# Mutations in a minibinder against a class V aminotransferase

The target is a class V aminotransferase from Litoreibacter, or possibly one domain of it: MITPTKMTADISICAQPSARDVGLIHTLGFKSILCNRPDGEAIDQSLYEEMRQAAAYSGLKAAYLPIGQDGPTEADVEKLAELVRTLPRPILAYCETGDRCERLINAMMASEV

The starting design is a minibinder of 77 residues: GEEEEEEDLREMEEVLEAFRRAAENPELLEEAERRYDELERRLRRRYRRRPGSRFSLATFAERAAPLYAAAVLALLQ

Predicted starting complex, target first:
Amino acid sequence: MITPTKMTADISICAQPSARDVGLIHTLGFKSILCNRPDGEAIDQSLYEEMRQAAAYSGLKAAYLPIGQDGPTEADVEKLAELVRTLPRPILAYCETGDRCERLINAMMASEV
Amino acid sequence: GEEEEEEDLREMEEVLEAFRRAAENPELLEEAERRYDELERRLRRRYRRRPGSRFSLATFAERAAPLYAAAVLALLQ
């Protein structure tokens, strides 16, 4: 069962959901999912395309901004800022545990000074 | 093969029914979640190396998602 943590008014984070969770994500009021987990990190991982198809079925927008274990980079932060401006809100971002999502969002907030 | 695909379809229907039952009896939800997660992993491994073999995962998620959401909401009551 997913456990979203609110980071900003517009962005919450969670650990990797499965495609079955997308209906619940929609019911919780999210309008977009943001995949920060690169495909291929684990052999049994839900792939971005699976999540995108489930999102499309449930009427959610989906975006892919993979963040490697060594990230985020400044380029990643710029891409996140653009996605936050363009994606329907609120947004649920995920990676394996949510930690990379947290680092990415914190970096964006720090750069907005 | 065709026999594997038929067994996979049968197991998918059983998991969907498990979610329906969990909506009426929330104590069943954890086992239904476990069965879904195991089947999803097996289907991904089995069909990952076959181009265009996405019928089962996409359809499975599409059918499961509303049933799972209903079961979770019932548990939270």

The site comprises two helical stretches of the target, A19 to T27 and E50 to Y57, together with loop residues M1, S18 and I43 to L47. The binder's second helix faces target R20 and the loop around D44, while its third lies against both helical stretches. All structures and changes in binding described here are computed, and none is measured.

## Trial 1: Y36L

Y36, in the binder's second helix, rests against target R20. Replacing it with leucine is predicted to impair binding severely. No reliable complex emerges, so the leucine's contacts are unknown. The tyrosine ring may offer arginine a broad, flat surface that a branched side chain cannot supply.

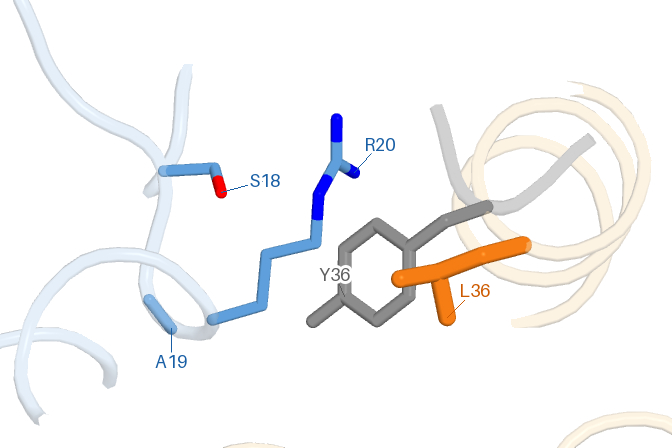
Y36L beside target S18, A19 and R20, with the old side chain in gray, the new one in orange and target residues in blue. Throughout, dashed lines are the polar contacts of just the one model drawn; the description keeps to bonds found in a majority of the models.

## Trial 2: A64E

Glutamate replaces A64, a third-helix residue that only grazes target R20. The predicted effect on binding, judged against the starting design, is a large reduction. The binder cannot be placed with confidence. Although the new charge complements arginine, there may be too little room for a longer side chain.

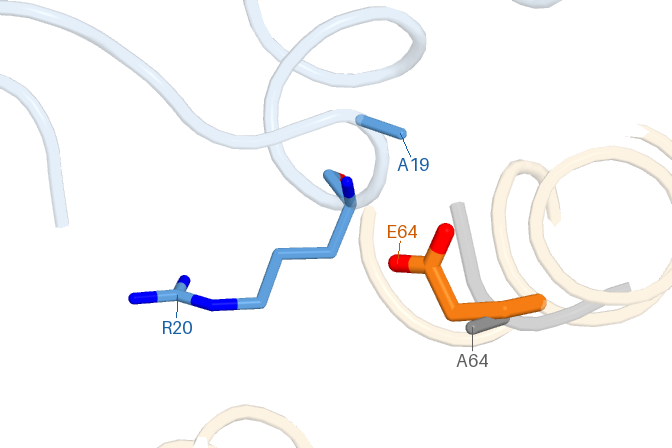
A64E beside target A19 and R20.

## Trial 3: E62N

Binder E62, in the third helix, lies against target Y57. Mutation to asparagine leaves a stronger predicted binder, and E62N is carried forward. N62 meets the same tyrosine, so the contacts alone do not explain the gain. A short, neutral amide may be cheaper to shield from water than a carboxylate.

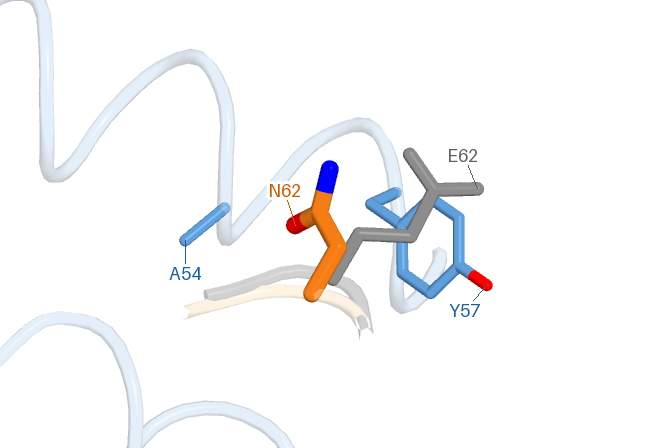
E62N beside target A54 and Y57.

## Trial 4: N62F

With phenylalanine in place of N62, which touches target Y57, the design is predicted to bind more weakly than the best design so far. F62 still meets that tyrosine, but binder A69 loses its contact with target L24. The bulky ring may shift the third helix, and asparagine is retained.

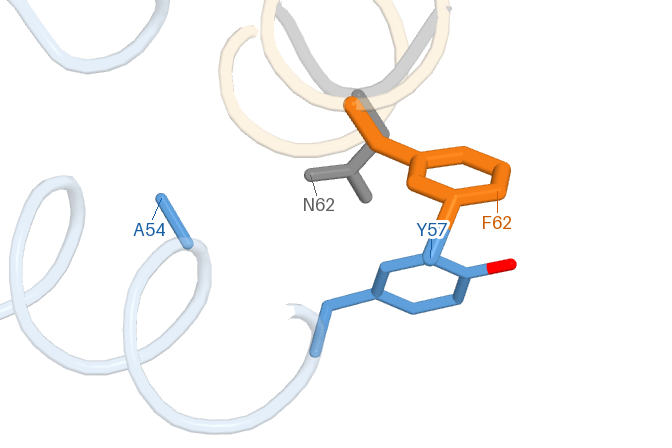
N62F beside target A54 and Y57.

## Trial 5: A61L

A61, in the binder's third helix, sits against target A19. Enlarging it to leucine brings a severe predicted impairment. No dependable bound arrangement is found, plausibly because the helices approach too closely here to admit much more than a methyl group.

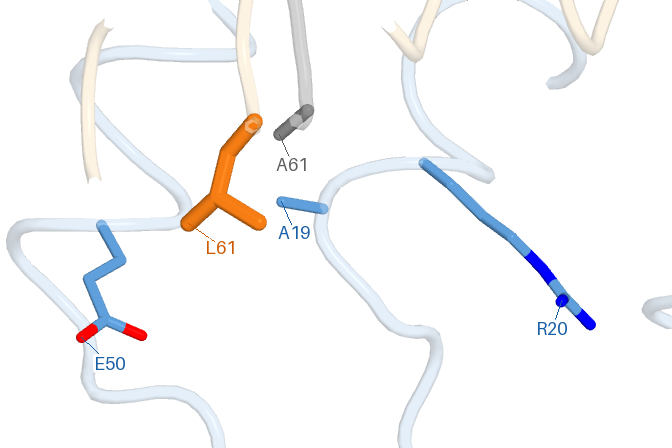
A61L among target A19, R20 and E50.

## Trial 6: L73H

Histidine replaces L73, which contacts target T27 from near the end of the third helix. Relative to the best design so far, computed binding is reduced. H73 makes no lasting contact, and binder A69 parts from target L24. Leucine's nonpolar surface probably helps hold this end of the helix in place.

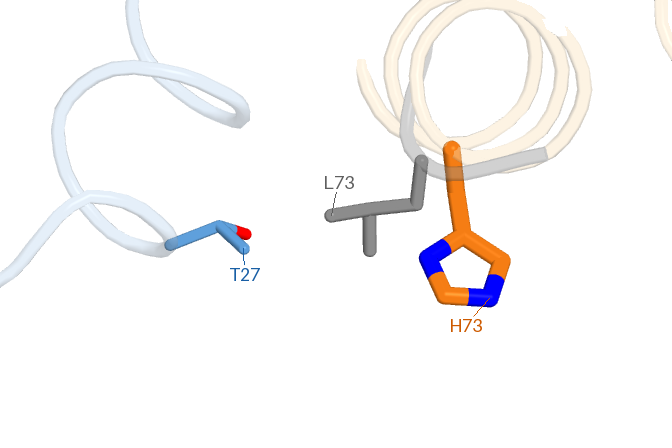
L73H beside target T27.

## Trial 7: Y36T

Exchanging binder Y36, the ring against target R20, for threonine leaves a weaker predicted binder. T36 still touches the arginine, and binder E40 gains a salt bridge to it. Neither apparently makes up for the ring, although the loss is smaller than with leucine.

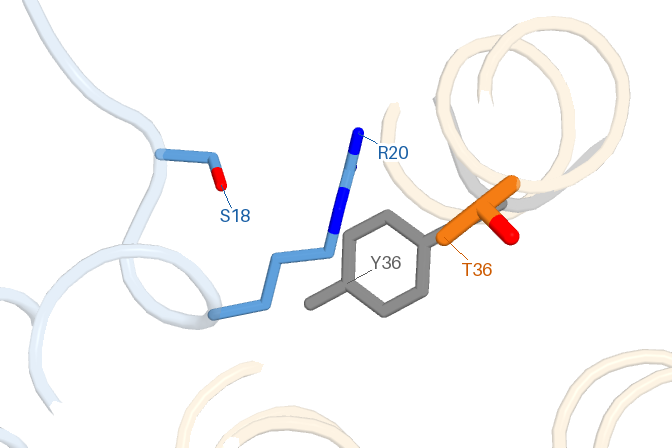
Y36T beside target S18 and R20.

## Trial 8: E40T

E40, in the binder's second helix, brushes target S18, A19 and S46. With threonine there, the design ends up weaker in predicted binding. T40 has no persistent partner, though binder E33 picks up a contact with target R20. Glutamate's light contacts, or its charge near that arginine, may matter more than they appear to.

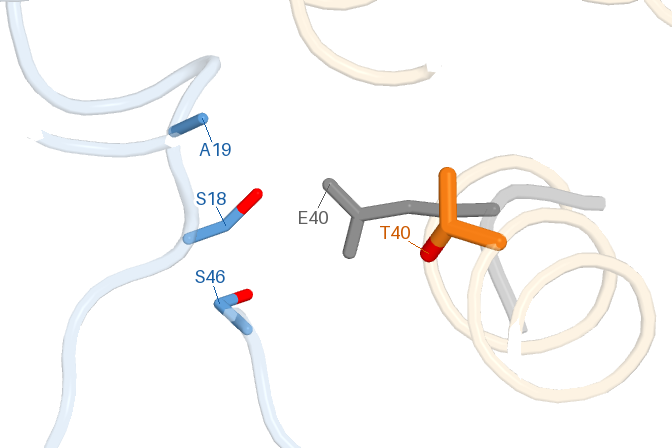
E40T near target S18, A19 and S46.

## Trial 9: Y68E

Binder Y68 lies against target R20 from the third helix. Mutation to glutamate is expected to impair binding greatly. The prediction yields no trustworthy complex, suggesting that an opposite charge cannot substitute for aromatic packing against this arginine.

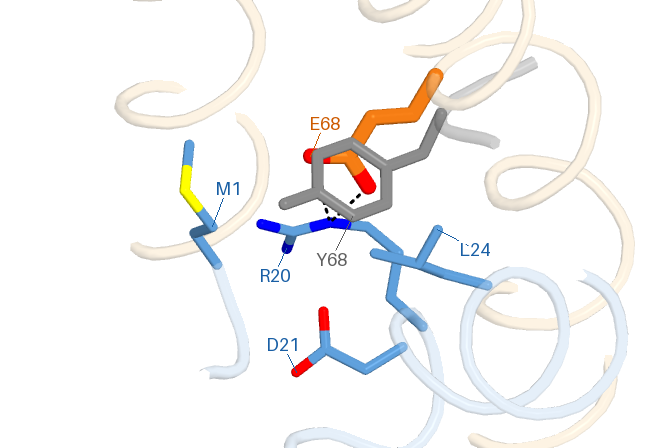
Y68E among target M1, R20, D21 and L24.

## Trial 10: E40S

Serine replaces binder E40, which lightly touches target S18, A19 and S46. The modelled effect, against the best design so far, is a reduction in binding. Like threonine, serine forms no stable contact. Because serine is unbranched, the shared loss of reach or charge is a likelier cause than threonine's shape.

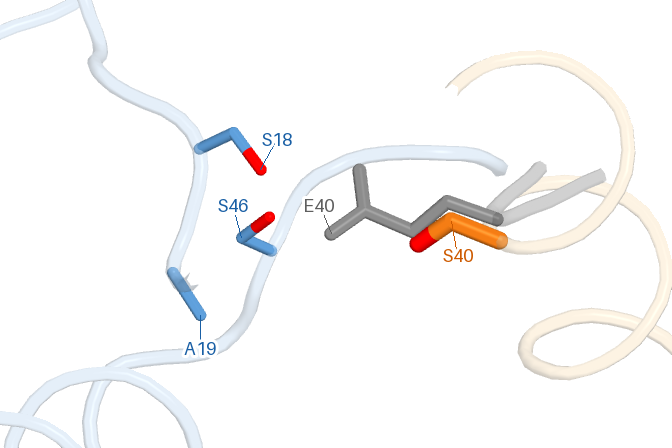
E40S near target S18, A19 and S46.

## Trial 11: Y68R

Changing binder Y68, which flanks target R20, to arginine leaves a far weaker predicted binder. Its placement on the target is uncertain. Like charges may repel, but the similar result with glutamate points to the missing ring as the common cause.

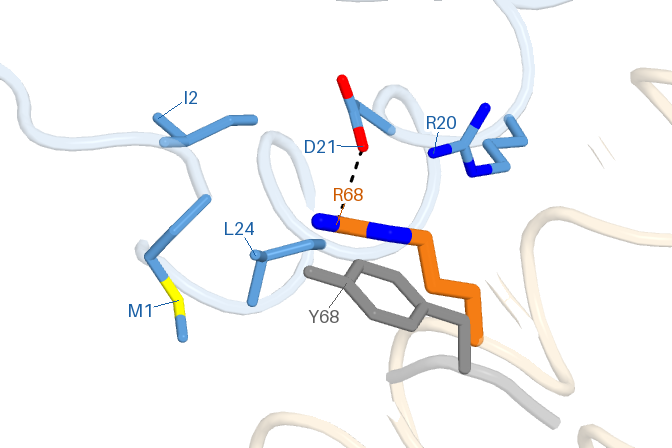
Y68R among target M1, I2, R20, D21 and L24.

## Trial 12: Y36E

When glutamate takes the place of binder Y36 against target R20, predicted binding ends up far weaker. E36 nevertheless touches the arginine and forms a salt bridge with it. The contacts do not explain the size of the loss, but leucine, threonine and glutamate together suggest a preference for the aromatic ring.

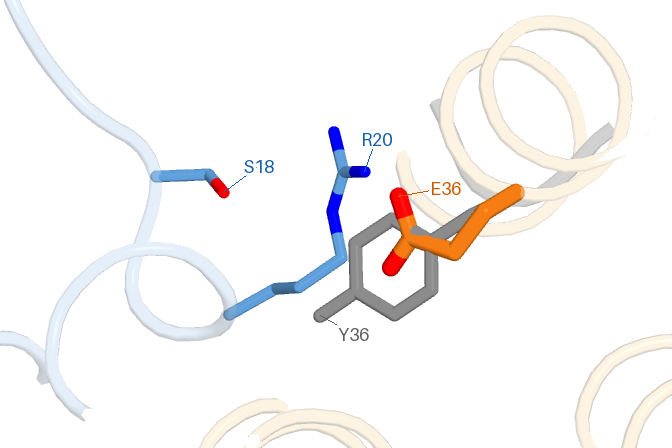
Y36E beside target S18 and R20.

## Trial 13: E33Y

In the best design so far, second-helix E33 forms a hydrogen bond with the backbone of target M1. Tyrosine here causes a large predicted impairment. No convincing bound structure results. Losing that bond, removing a negative charge near target R20 and adding bulk are all possible causes.

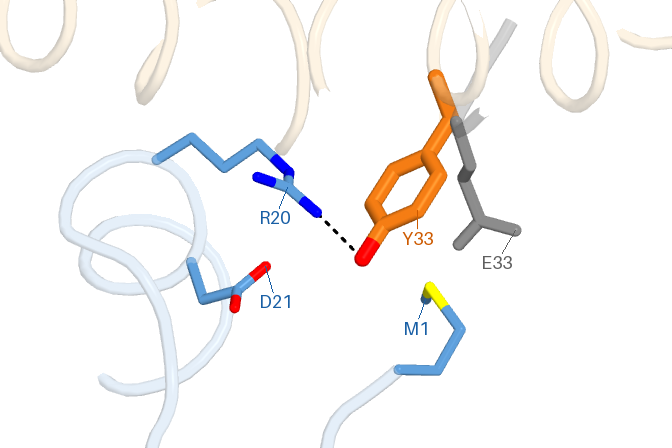
E33Y near target M1, R20 and D21.

## Trial 14: A69T

Threonine replaces A69, which meets target L24 from the third helix. Judged against the best design so far, computed binding improves, and A69T is kept alongside E62N. T69 preserves the packing against target L24, hydrogen bonds to its backbone and also reaches target T27. The gain probably comes from supplying both a hydroxyl and a methyl group in a compact side chain.

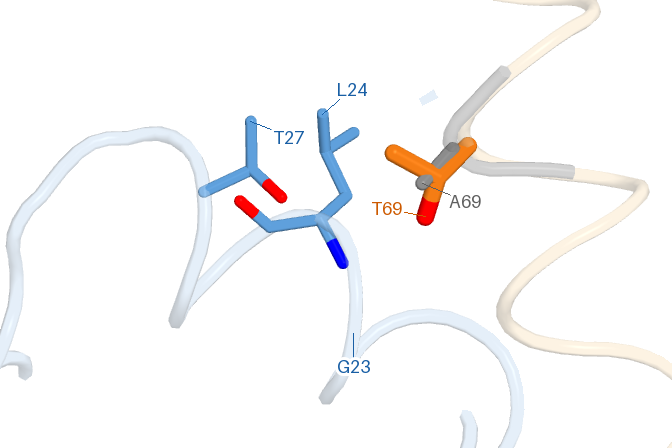
A69T beside target G23, L24 and T27.

## Trial 15: R41A

R41, in the binder's second helix, leans on target D44. Trimming it to alanine leaves predicted binding about equal to that of E62N/A69T, and the mutation is not kept. A41 still touches the aspartate, so arginine's charged tip seems to add little here.

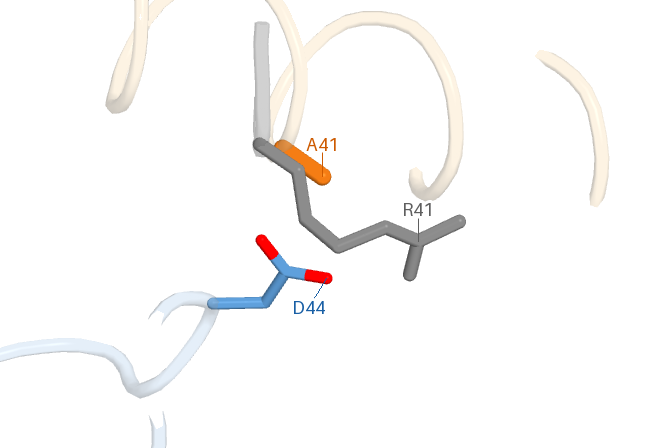
R41A beside target D44.

## Trial 16: A58V

A58, early in the binder's third helix, contacts target Q53. With valine substituted, the design becomes a stronger predicted binder, and A58V joins E62N/A69T. V58 touches both E50 and Q53 of the target, while binder A61 gains a contact with target R20. The added methyl groups probably fill spare space and help seat the helix.

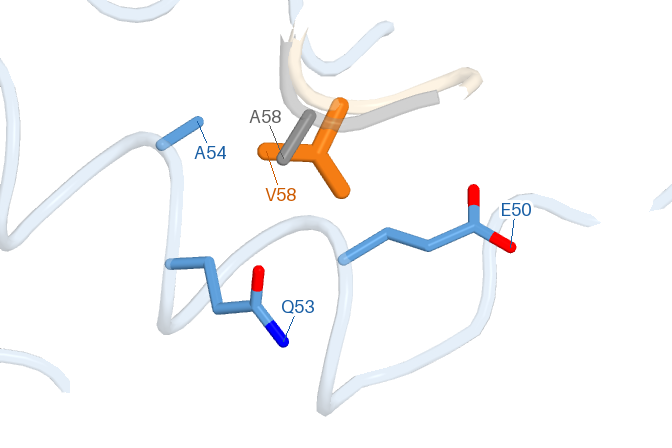
A58V beside target E50, Q53 and A54.

## Trial 17: V58L

Leucine replaces binder V58, which rests on target E50 and Q53. The prediction is impaired binding, so valine stays. L58 keeps target Q53 but trades E50 for A54. The longer side chain appears to project past the space that valine fills, suggesting that shape matters more than added nonpolar surface.

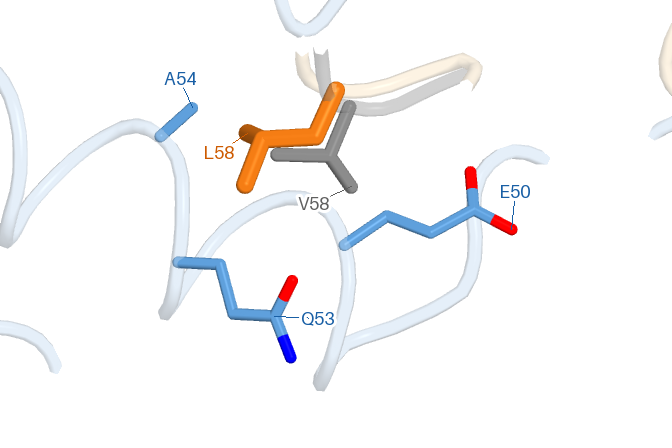
V58L beside target E50, Q53 and A54.

## Trial 18: A65Y

Tyrosine replaces A65, which sits against target R20 in the middle of the third helix. Compared with the best design so far, predicted binding falls sharply. No reliable complex is obtained. A ring at this closely packed position would probably force the two surfaces apart.

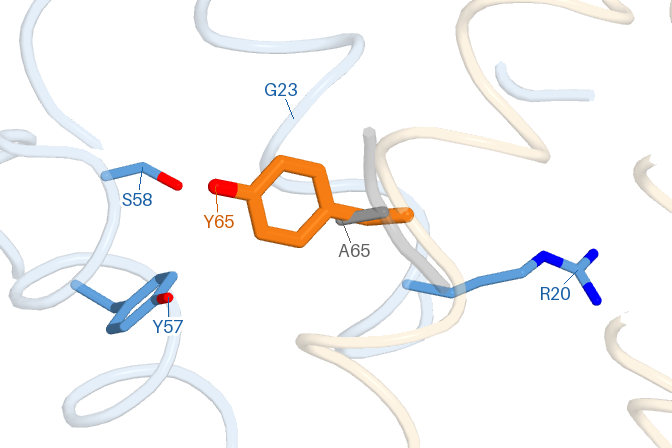
A65Y among target R20, G23, Y57 and S58.

## Trial 19: A64I

Binder A64 makes only glancing contact with target R20. Mutation to isoleucine leaves a weaker predicted binder. I64 now presses against the arginine, and binder E33 gains a salt bridge to it, so the contacts do not account for the loss. As with glutamate, a larger side chain may disturb how the arginine sits.

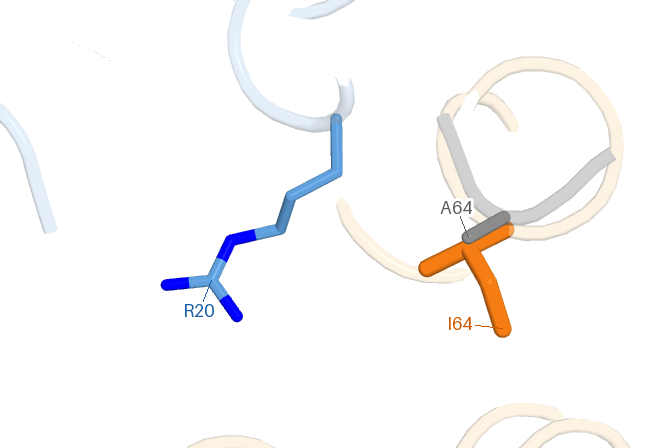
A64I beside target R20.

## The final design: A58V/E62N/A69T

The best design overall carries A58V/E62N/A69T, all in the third helix. It is predicted to bind far better than the starting design, and its interface is modelled with confidence.

Its sequence is: GEEEEEEDLREMEEVLEAFRRAAENPELLEEAERRYDELERRLRRRYRRRPGSRFSLVTFANRAAPLYTAAVLALLQ

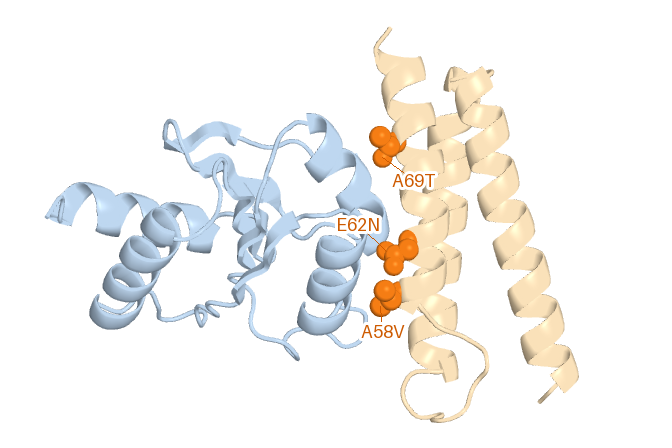
The final complex, with the target in pale blue, the binder in pale orange and the side chains changed by A58V/E62N/A69T as orange spheres.

## What the target wants from a binder

The predictions favor a binder that surrounds target R20, with tyrosines at binder positions 36 and 68 and alanines at 61, 64 and 65. They also favor glutamate at binder positions 33 and 40, which in the final design hydrogen bond to the backbone of target M1 and to target S18, respectively. Binder D37, R44 and R45 form salt bridges with target R20, E50 and D44, in that order, and binder V72 lies against target M1 and L24, although no trial tests these positions. Binder position 41 accepts either arginine or alanine.

Along the third helix, the predictions favor modest side chains that fit closely: valine at 58 against target E50 and Q53, asparagine at 62 against target Y57, threonine at 69 against target L24 and T27, and leucine at 73 against target T27. They argue against enlarging the alanines around target R20, shortening binder E40, overfilling binder positions 58 and 62, and trading either tyrosine for a charged residue, even one that makes a salt bridge.